Client: How does a minibinder grip a surface where small hydrophobic patches lie among charges of both signs? My target is a RING-type E3 ubiquitin transferase from Caenorhabditis japonica, possibly just one domain.

Target sequence: NALKRARHQKYEDEESRRIVQDVEFHTYLESLIEKDRSENADNPEALQKIDMAKKRLAELTAVTQEKRQNREIPEMLCGKITLELMKEPVIVPSGITYDREEIVQHLRRIGHFDPVTRKPLTENEIIPNYALKEVIEKFLDDNPWAKYEPGSMD

Starting binder: GDGDDWKDYWRRYVARRLRREIRFLEGKFNAVQREHDAAVAALAAALASGDASDDEIKDLEAQILSDTYIMKVIEPKLRRARRKLRKVLS

Modelled complex:
């Protein structure tokens, strides 16, 4: 799917650019703080404000880095077989939700049973899970990185 | 900073995310494998004893089939993630 690959490449370029900007901005702010400190070496009130600003910059940087590093897709939004974010969640009589593609492939290739409960299951018993679809769509709106895999542009 | 600082950060960022993906996939693969191996052993015991019902045997066979399929789905994902990680670290 050439259109999807082109959008994925553009997103990775933009994400790497944002990371570059963050690193460069942080480095620049640290240099300004040190310059301001040296220029106010004999002003205790100014030095106190400068130290507070440095501390808050470090805290903000740490939060941003932690959020970026800890990006994960909740397991409840992932297919039971593929372990990937579901595109089309469907619920079966057992109450378990699968991605449509993964459960249909199981039924056609493996057998007419629920892979978790082993109870009989046929393709016509699969029902769209619209509530979870809405949750997934909201998650993707809030987490656009989740559309793209790490290192896809090696 | 210079241009090499962000490249090092980007490389470490991608590697860390790949390591998390590998740990997740390994955990899932190992859990399914344990379930599979237990079901194979249980089926062998049931067939040897002759005491198991047809439904018990069918349940174990279905479990083995689904676990085998799940492992076959996970295995190439794990291989790809490991390959990507080696390339990033090289």
């Amino acid at each position: 799917n050439a259109l999807k690959r082109a959008r994925h490449q553009k997103y990775e370029d933009e994400e790497s650019r944002r990371i570059v900007q963050d690193v460069e901005f942080h480095t620049y702010l640290e240099s300004l703080i040190e310059k301001d400190r040296s220029e106010n070496a004999d002003n205790p009130e100014a030095l106190q404000k400068i130290d507070m600003a440095k501390k808050r910059l470090a805290e903000l940087t740490a939060v941003t880095q932690e959020k970026r590093q800890n990006r994960e897709i909740p397991e409840m939004l992932c297919g039971k077989i593929t372990l990937e974010l579901m595109k089309e969640p469907v619920i079966v009589p057992s109450g378990i939700t699968y991605d449509r593609e993964e459960i249909v492939q199981h039924l056609r290739r493996i057998g007419h049973f629920d892979p978790v409960t082993r109870k009989p299951l046929t393709e016509n018993e699969i029902i769209p899970n619209y509530a979870l679809k809405e949750v997934i769509e909201k998650f993707l709106d809030d987490n656009p990185w989740a559309k793209y895999e790490p290192g896809s542009m090696d | 900073g210079d241009g090499d600082d962000w490249k090092d950060y980007w490389r470490r960022y991608v590697a860390r995310r790949l390591r998390r993906e590998i740990r997740f996939l390994e955990g899932k693969f190992n859990a399914v494998q344990r379930e599979h191996d237990a079901a194979v052993a249980a089926l062998a015991a049931a067939l040897a004893s002759g005491d198991a019902s047809d439904d018990e045997i069918k349940d174990l066979e279905a479990q083995i089939l689904s676990d085998t399929y799940i492992m076959k789905v996970i295995e190439p994902k794990l291989r790809r993630a490991r390959r990507k990680l080696r390339k990033v670290l090289s």

Consultant: It has to cover the patches while finding partners for the polar groups around them. Every structure and binding effect here is computed by a predictive model, not measured. The binder's first helix runs past target Ile19, Gln69 and Pro150, and its second past target Ile81, Phe113 and Arg118.

Client: What do the binder mutations Arg16Asn and Tyr69His do?

Consultant: They bring a predicted gain and give us the current lead. In the first helix, Asn16 largely withdraws from target Gln69. In the second, the smaller His69 ring keeps target Ile81 and Ile110 but leaves His106. These contacts don't explain the gain, and neither mutation can be credited alone.

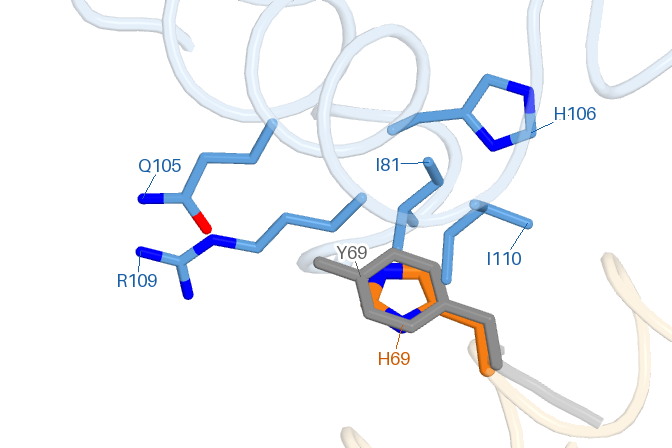
Tyr69His near target Ile81, His106 and Ile110, with the old side chain gray, the new orange and target residues blue. Each close-up shows one of several predicted models, with close polar atoms joined by dashes; the text follows the consensus of the predictions, so the two can differ.

Client: What about Val73Ile with Lys84Glu?

Consultant: That ranks far worse. Ile73 shifts from target Ile81 to Thr82, and Glu84 loses lysine's hydrogen bond to the target Gly151 backbone. Binder Arg17 and Ser66 also lose backbone bonds, suggesting a disturbance across both helices.

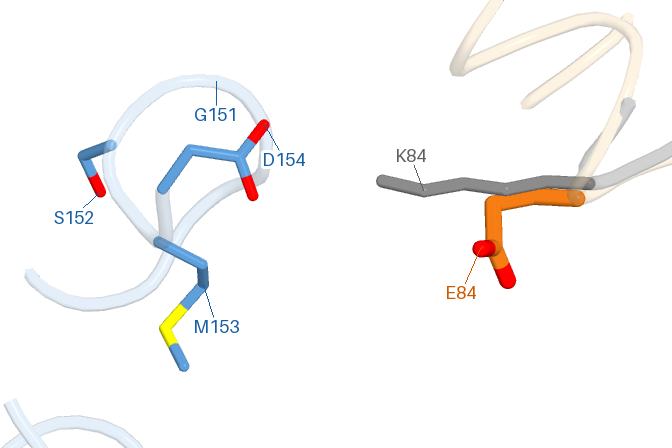
Lys84Glu near target Gly151 and Ser152.

Client: And Asp59His with Val73Ala?

Consultant: The pair is inferior by the score. His59 loses aspartate's salt bridge to target Arg118, and the short Ala73 scarcely reaches target Ile81. Binder Asp67 picks up Arg118, apparently without making up the difference.

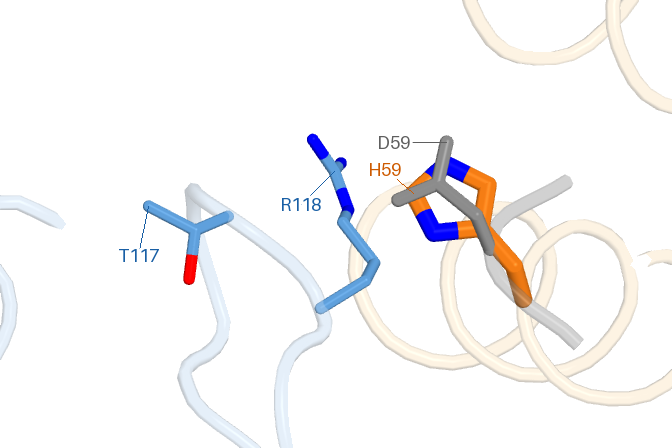
Asp59His beside target Thr117 and Arg118.

Client: How do Lys28Ser and Lys84Gly fare?

Consultant: They are disfavored by the calculation. Lys28 lies against target Leu83, and Lys84 against target Gly151 and Ser152. The replacements give up most of that contact, so lysine's reach may matter.

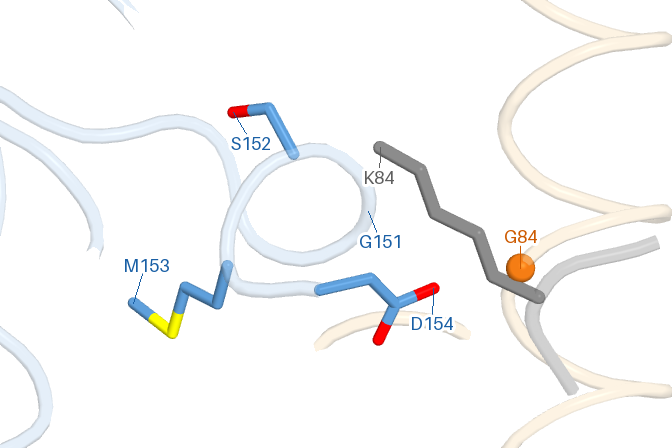
Lys84Gly near target Gly151 and Ser152.

Client: What happens with Arg20Met and Lys84Glu?

Consultant: The ranking is about level, so the current lead stays. Met20 gives up the salt bridge to target Glu72, and Glu84 again has no stable partner. Both contacts look dispensable, which casts suspicion on Val73Ile in the earlier round, though compensation here is possible.

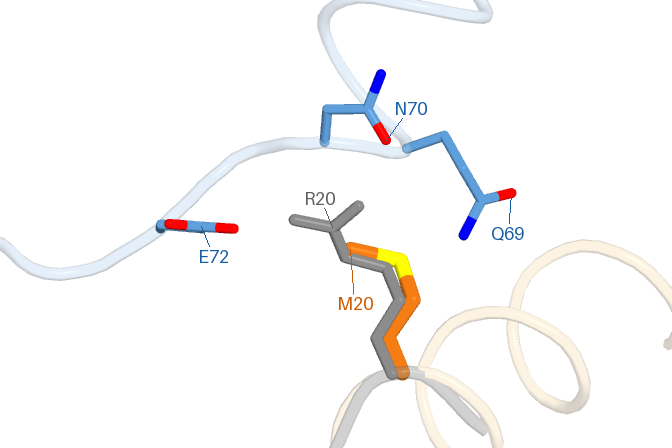
Arg20Met near target Gln69, Asn70 and Glu72.

Client: And Asp59Asn with Leu65Ser?

Consultant: This is a predicted loss. Asn59 still touches target Arg118 but cannot pair with its charge, while position 65 is peripheral before and after. Both replacements of Asp59 accompany losses, suggesting that its negative charge is useful.

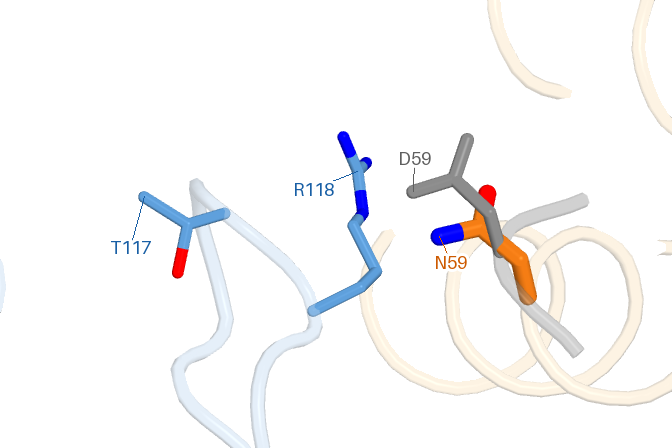
Asp59Asn beside target Thr117 and Arg118.

Client: What comes of Arg17Ser and Gln63Asp?

Consultant: The design ranks worse. Arg17 bonds to the backbone of target Gln69 and Arg71 and pairs with target Glu149, all of which serine forfeits. Asp63 adds a salt bridge to target Arg118, apparently too little compensation.

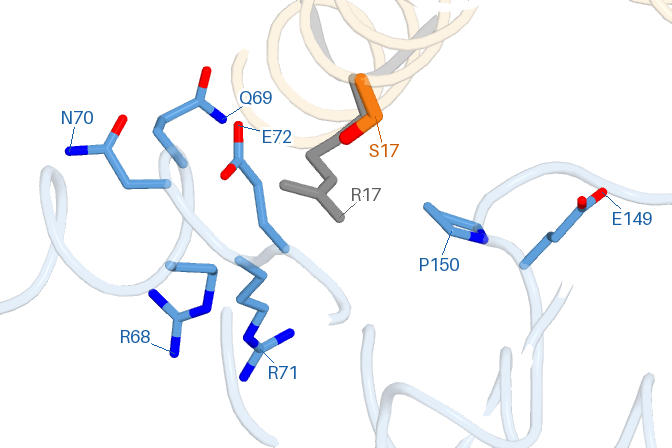
Arg17Ser among target Gln69, Arg71, Glu149 and Pro150.

Client: How about Arg20Lys with Ser66Leu?

Consultant: That is a large predicted loss. Lys20 preserves the bridge to target Glu72, but Leu66 lacks the hydroxyl that bonds to the target Pro115 backbone. Binder Arg17 loses its backbone bonds too. Bulk at position 66 is a plausible cause, though it isn't isolated.

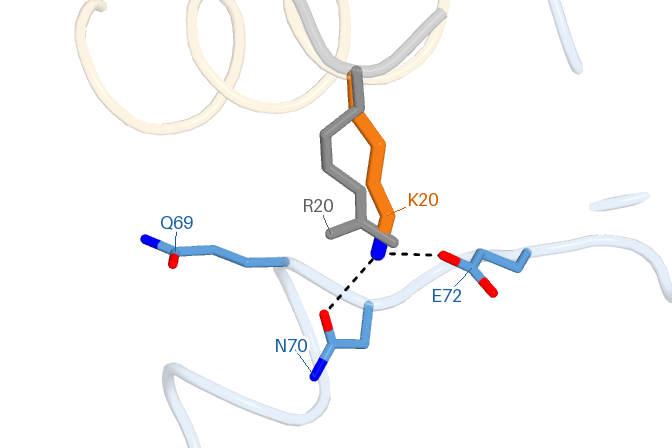
Arg20Lys near target Asn70 and Glu72.

Client: And Arg17Gln with Leu65Ile?

Consultant: They are far inferior by the score. Gln17 keeps a backbone bond to target Gln69 but loses target Arg71 and Glu149, while Ile65 stays peripheral. A shorter, neutral amide probably cannot span the same partners as arginine.

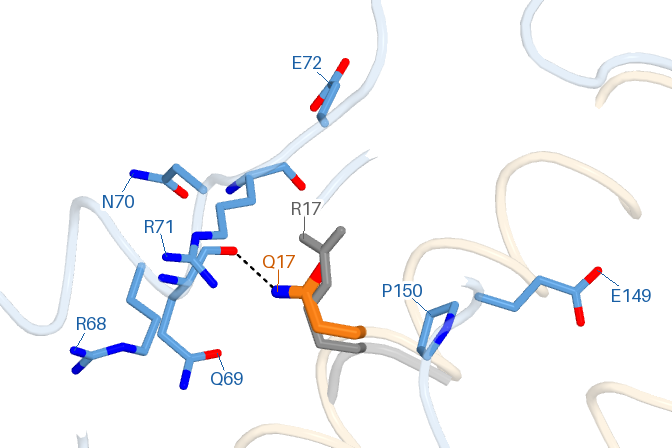
Arg17Gln among target Gln69, Arg71, Glu149 and Pro150.

Client: What do Tyr9Ile and Val14His do?

Consultant: Together they rank worse. Position 9 trades target Ile19 and Gln65 for Val23, and His14 only grazes the target, as valine does. Binder Tyr13 and Arg17 lose contacts at target Gln69, so the first helix may sit differently.

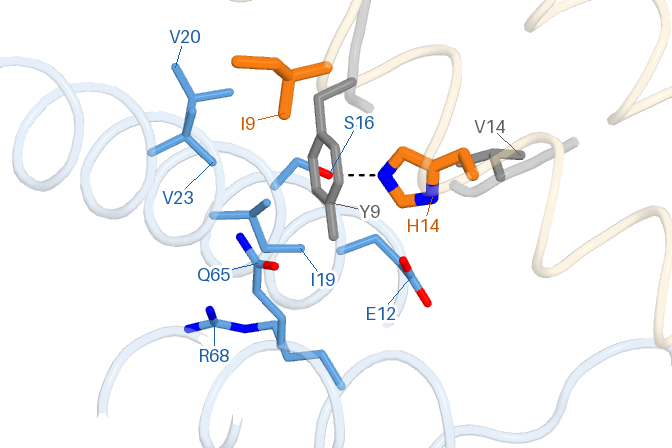
Tyr9Ile and Val14His near target Glu12, Ser16, Ile19, Val23 and Gln65.

Client: Suppose Arg17Gln comes with Leu25Gln?

Consultant: The calculation strongly disfavors it. Gln17 rests on target Pro150 with none of arginine's polar bonds, while position 25 remains at the fringe of target Leu83. This again points toward Arg17, although a cost from Gln25 can't be excluded.

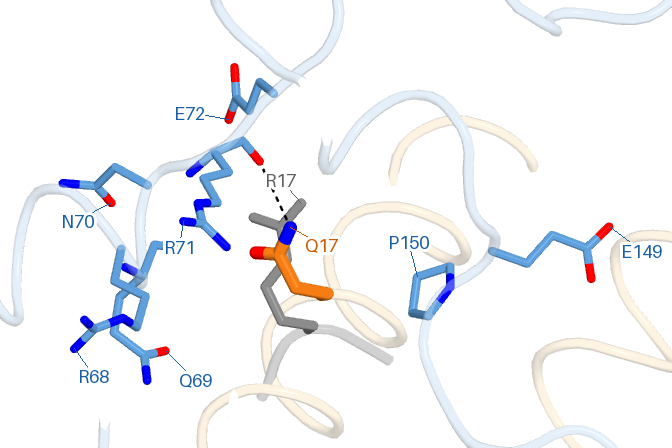
Arg17Gln near target Gln69, Arg71 and Pro150.

Client: What about Lys28Arg and Ile70Tyr?

Consultant: They rank far worse. In the current lead, Lys28 meets target Leu83 and Ile70 meets target Ile81. The variant cannot be placed reliably, so crowding by tyrosine is only a guess.

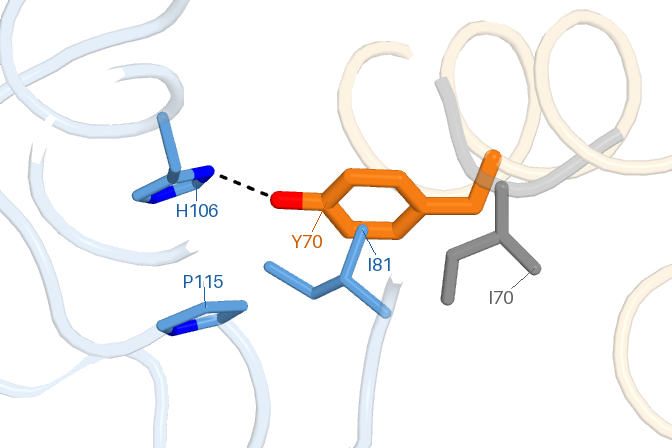
Ile70Tyr near target Ile81, His106 and Pro115.

Client: And Tyr9Pro with Ala62Arg?

Consultant: This pair is superior by the score and joins the current lead. Arg62 keeps alanine's contacts with target Phe113 and Arg118 and adds a hydrogen bond to the Arg118 backbone. Its length may let it reach that carbonyl despite the nearby positive charge. Pro9 trades target Ile19 and Gln65 for Val23. Either mutation could be responsible.

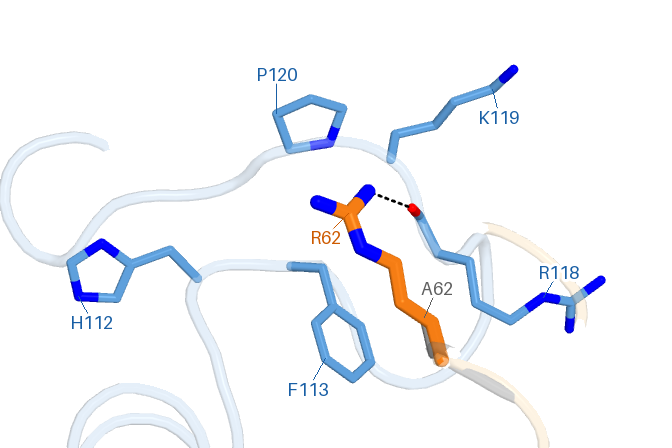
Ala62Arg beside target Phe113 and Arg118.

Client: From there, what do Arg20Lys and Pro76Gly do?

Consultant: The ranking is essentially unchanged, and neither is kept. Lys20 exchanges the bridge to target Glu72 for hydrogen bonds to target Gln69 and Asn70, again suggesting a tolerant position. Neither residue at 76 has a lasting target contact.

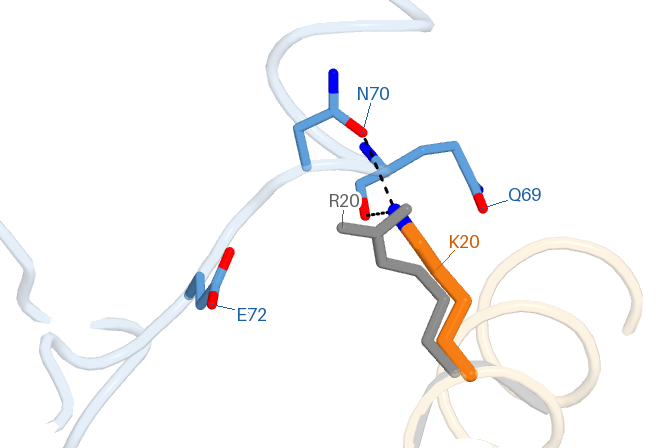
Arg20Lys near target Gln69, Asn70 and Glu72.

Client: How about Arg80Phe with Lys84Met?

Consultant: The predicted loss is large. In the current lead, both original side chains pair with target Glu149. With hydrophobic replacements the binder shifts, putting Phe80 against target Tyr11, Glu12 and Glu15, and Met84 against target Ile19. Some positive charge here may help set its orientation.

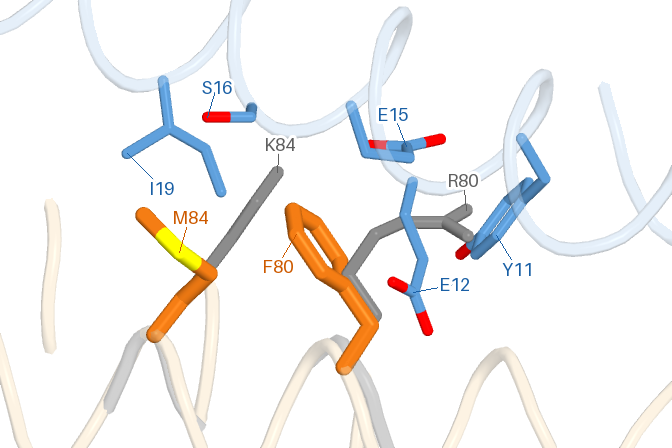
Arg80Phe and Lys84Met near target Tyr11, Glu12, Glu15 and Ile19, with the old binder overlaid on the new pose.

Client: And Tyr13Leu with Lys28Asn?

Consultant: That ranks worse. Leu13 still touches target Arg68 but loses tyrosine's hydrogen bond to target Arg71. Asn28 keeps target Leu83 but loses the bridge to target Glu75. Packing alone seems insufficient at one or both positions.

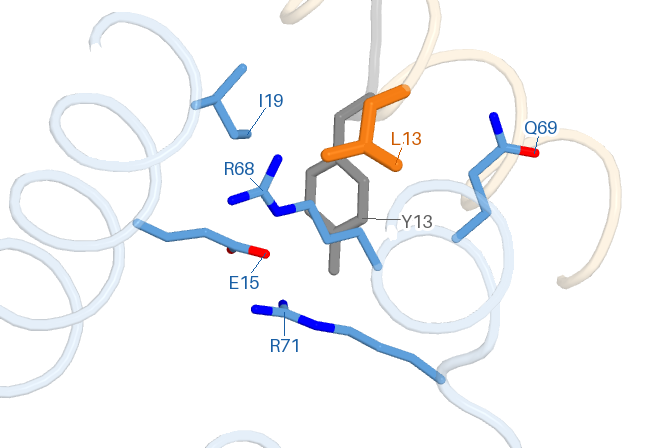
Tyr13Leu among target Ile19, Arg68, Gln69 and Arg71.

Client: What happens with Phe24Leu and Leu25His?

Consultant: They roughly tie with the current lead, which stays. Position 24 lets go of target Leu83 as His25 moves onto it, so one ring may substitute for its neighbor.

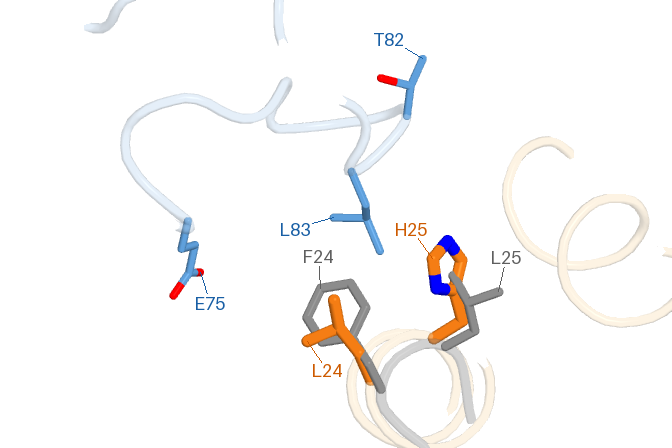
Phe24Leu and Leu25His near target Glu75, Thr82 and Leu83.

Client: And Phe24Asn with Leu25Tyr?

Consultant: The calculation shows no clear preference, so neither is kept. Tyr25 covers target Leu83 as Asn24 recedes. In both rounds, binder Lys28 loses its bridge to target Glu75 without a net penalty, suggesting that bridge is optional.

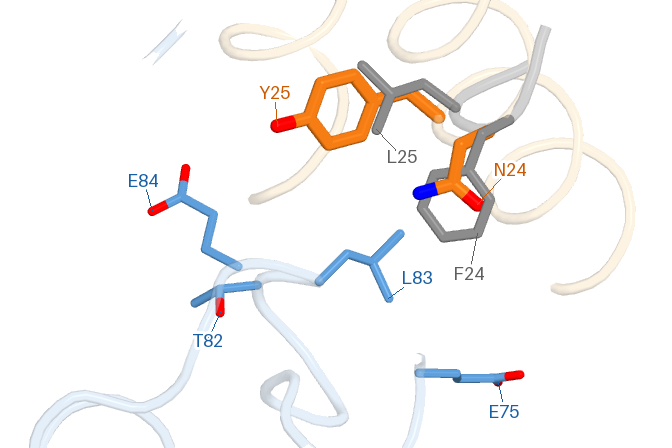
Phe24Asn and Leu25Tyr near target Glu75, Leu83 and Glu84.

Client: Which design comes out best overall?

Consultant: The one carrying Tyr9Pro, Arg16Asn, Ala62Arg and Tyr69His. It ranks far better than the start, and its interface is predicted with confidence.

Final binder: GDGDDWKDPWRRYVANRLRREIRFLEGKFNAVQREHDAAVAALAAALASGDASDDEIKDLERQILSDTHIMKVIEPKLRRARRKLRKVLS

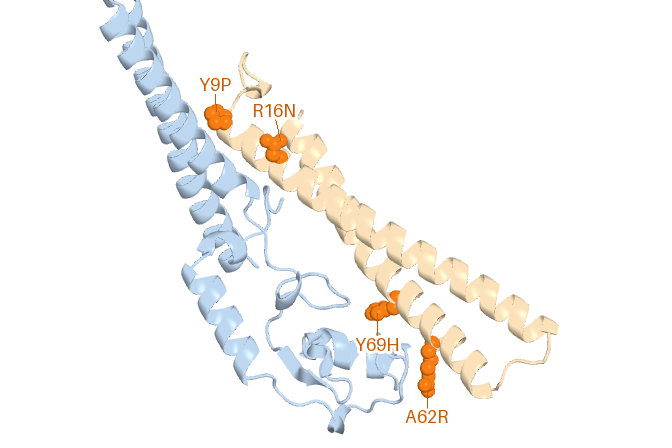
The final complex, with the target pale blue, the binder pale orange and side chains that differ from the start as orange spheres.

Client: So what does this target want from a binder?

Consultant: The mutations come in pairs, so individual preferences are inferences. On the binder's first helix, the predictions favor a hydrogen-bonding aromatic at 13 and arginine at 17. The final contacts don't explain the latter, since Arg17 there rests on target Pro150, close to the like charge of target Arg71. A ring at either 24 or 25 can cover target Leu83, with lysine retained at 28, while position 20 appears flexible.

On the second helix, they favor Asp59 and Arg62 against target Arg118, a small polar Ser66 at target Pro115, and His69, Ile70 and Val73 around target Ile81. Some positive charge at 80 or 84 suits target Glu149. They disfavor designs that shorten Arg17, neutralize Asp59, add bulk at 66 or 70, resize Val73, or make both 80 and 84 hydrophobic.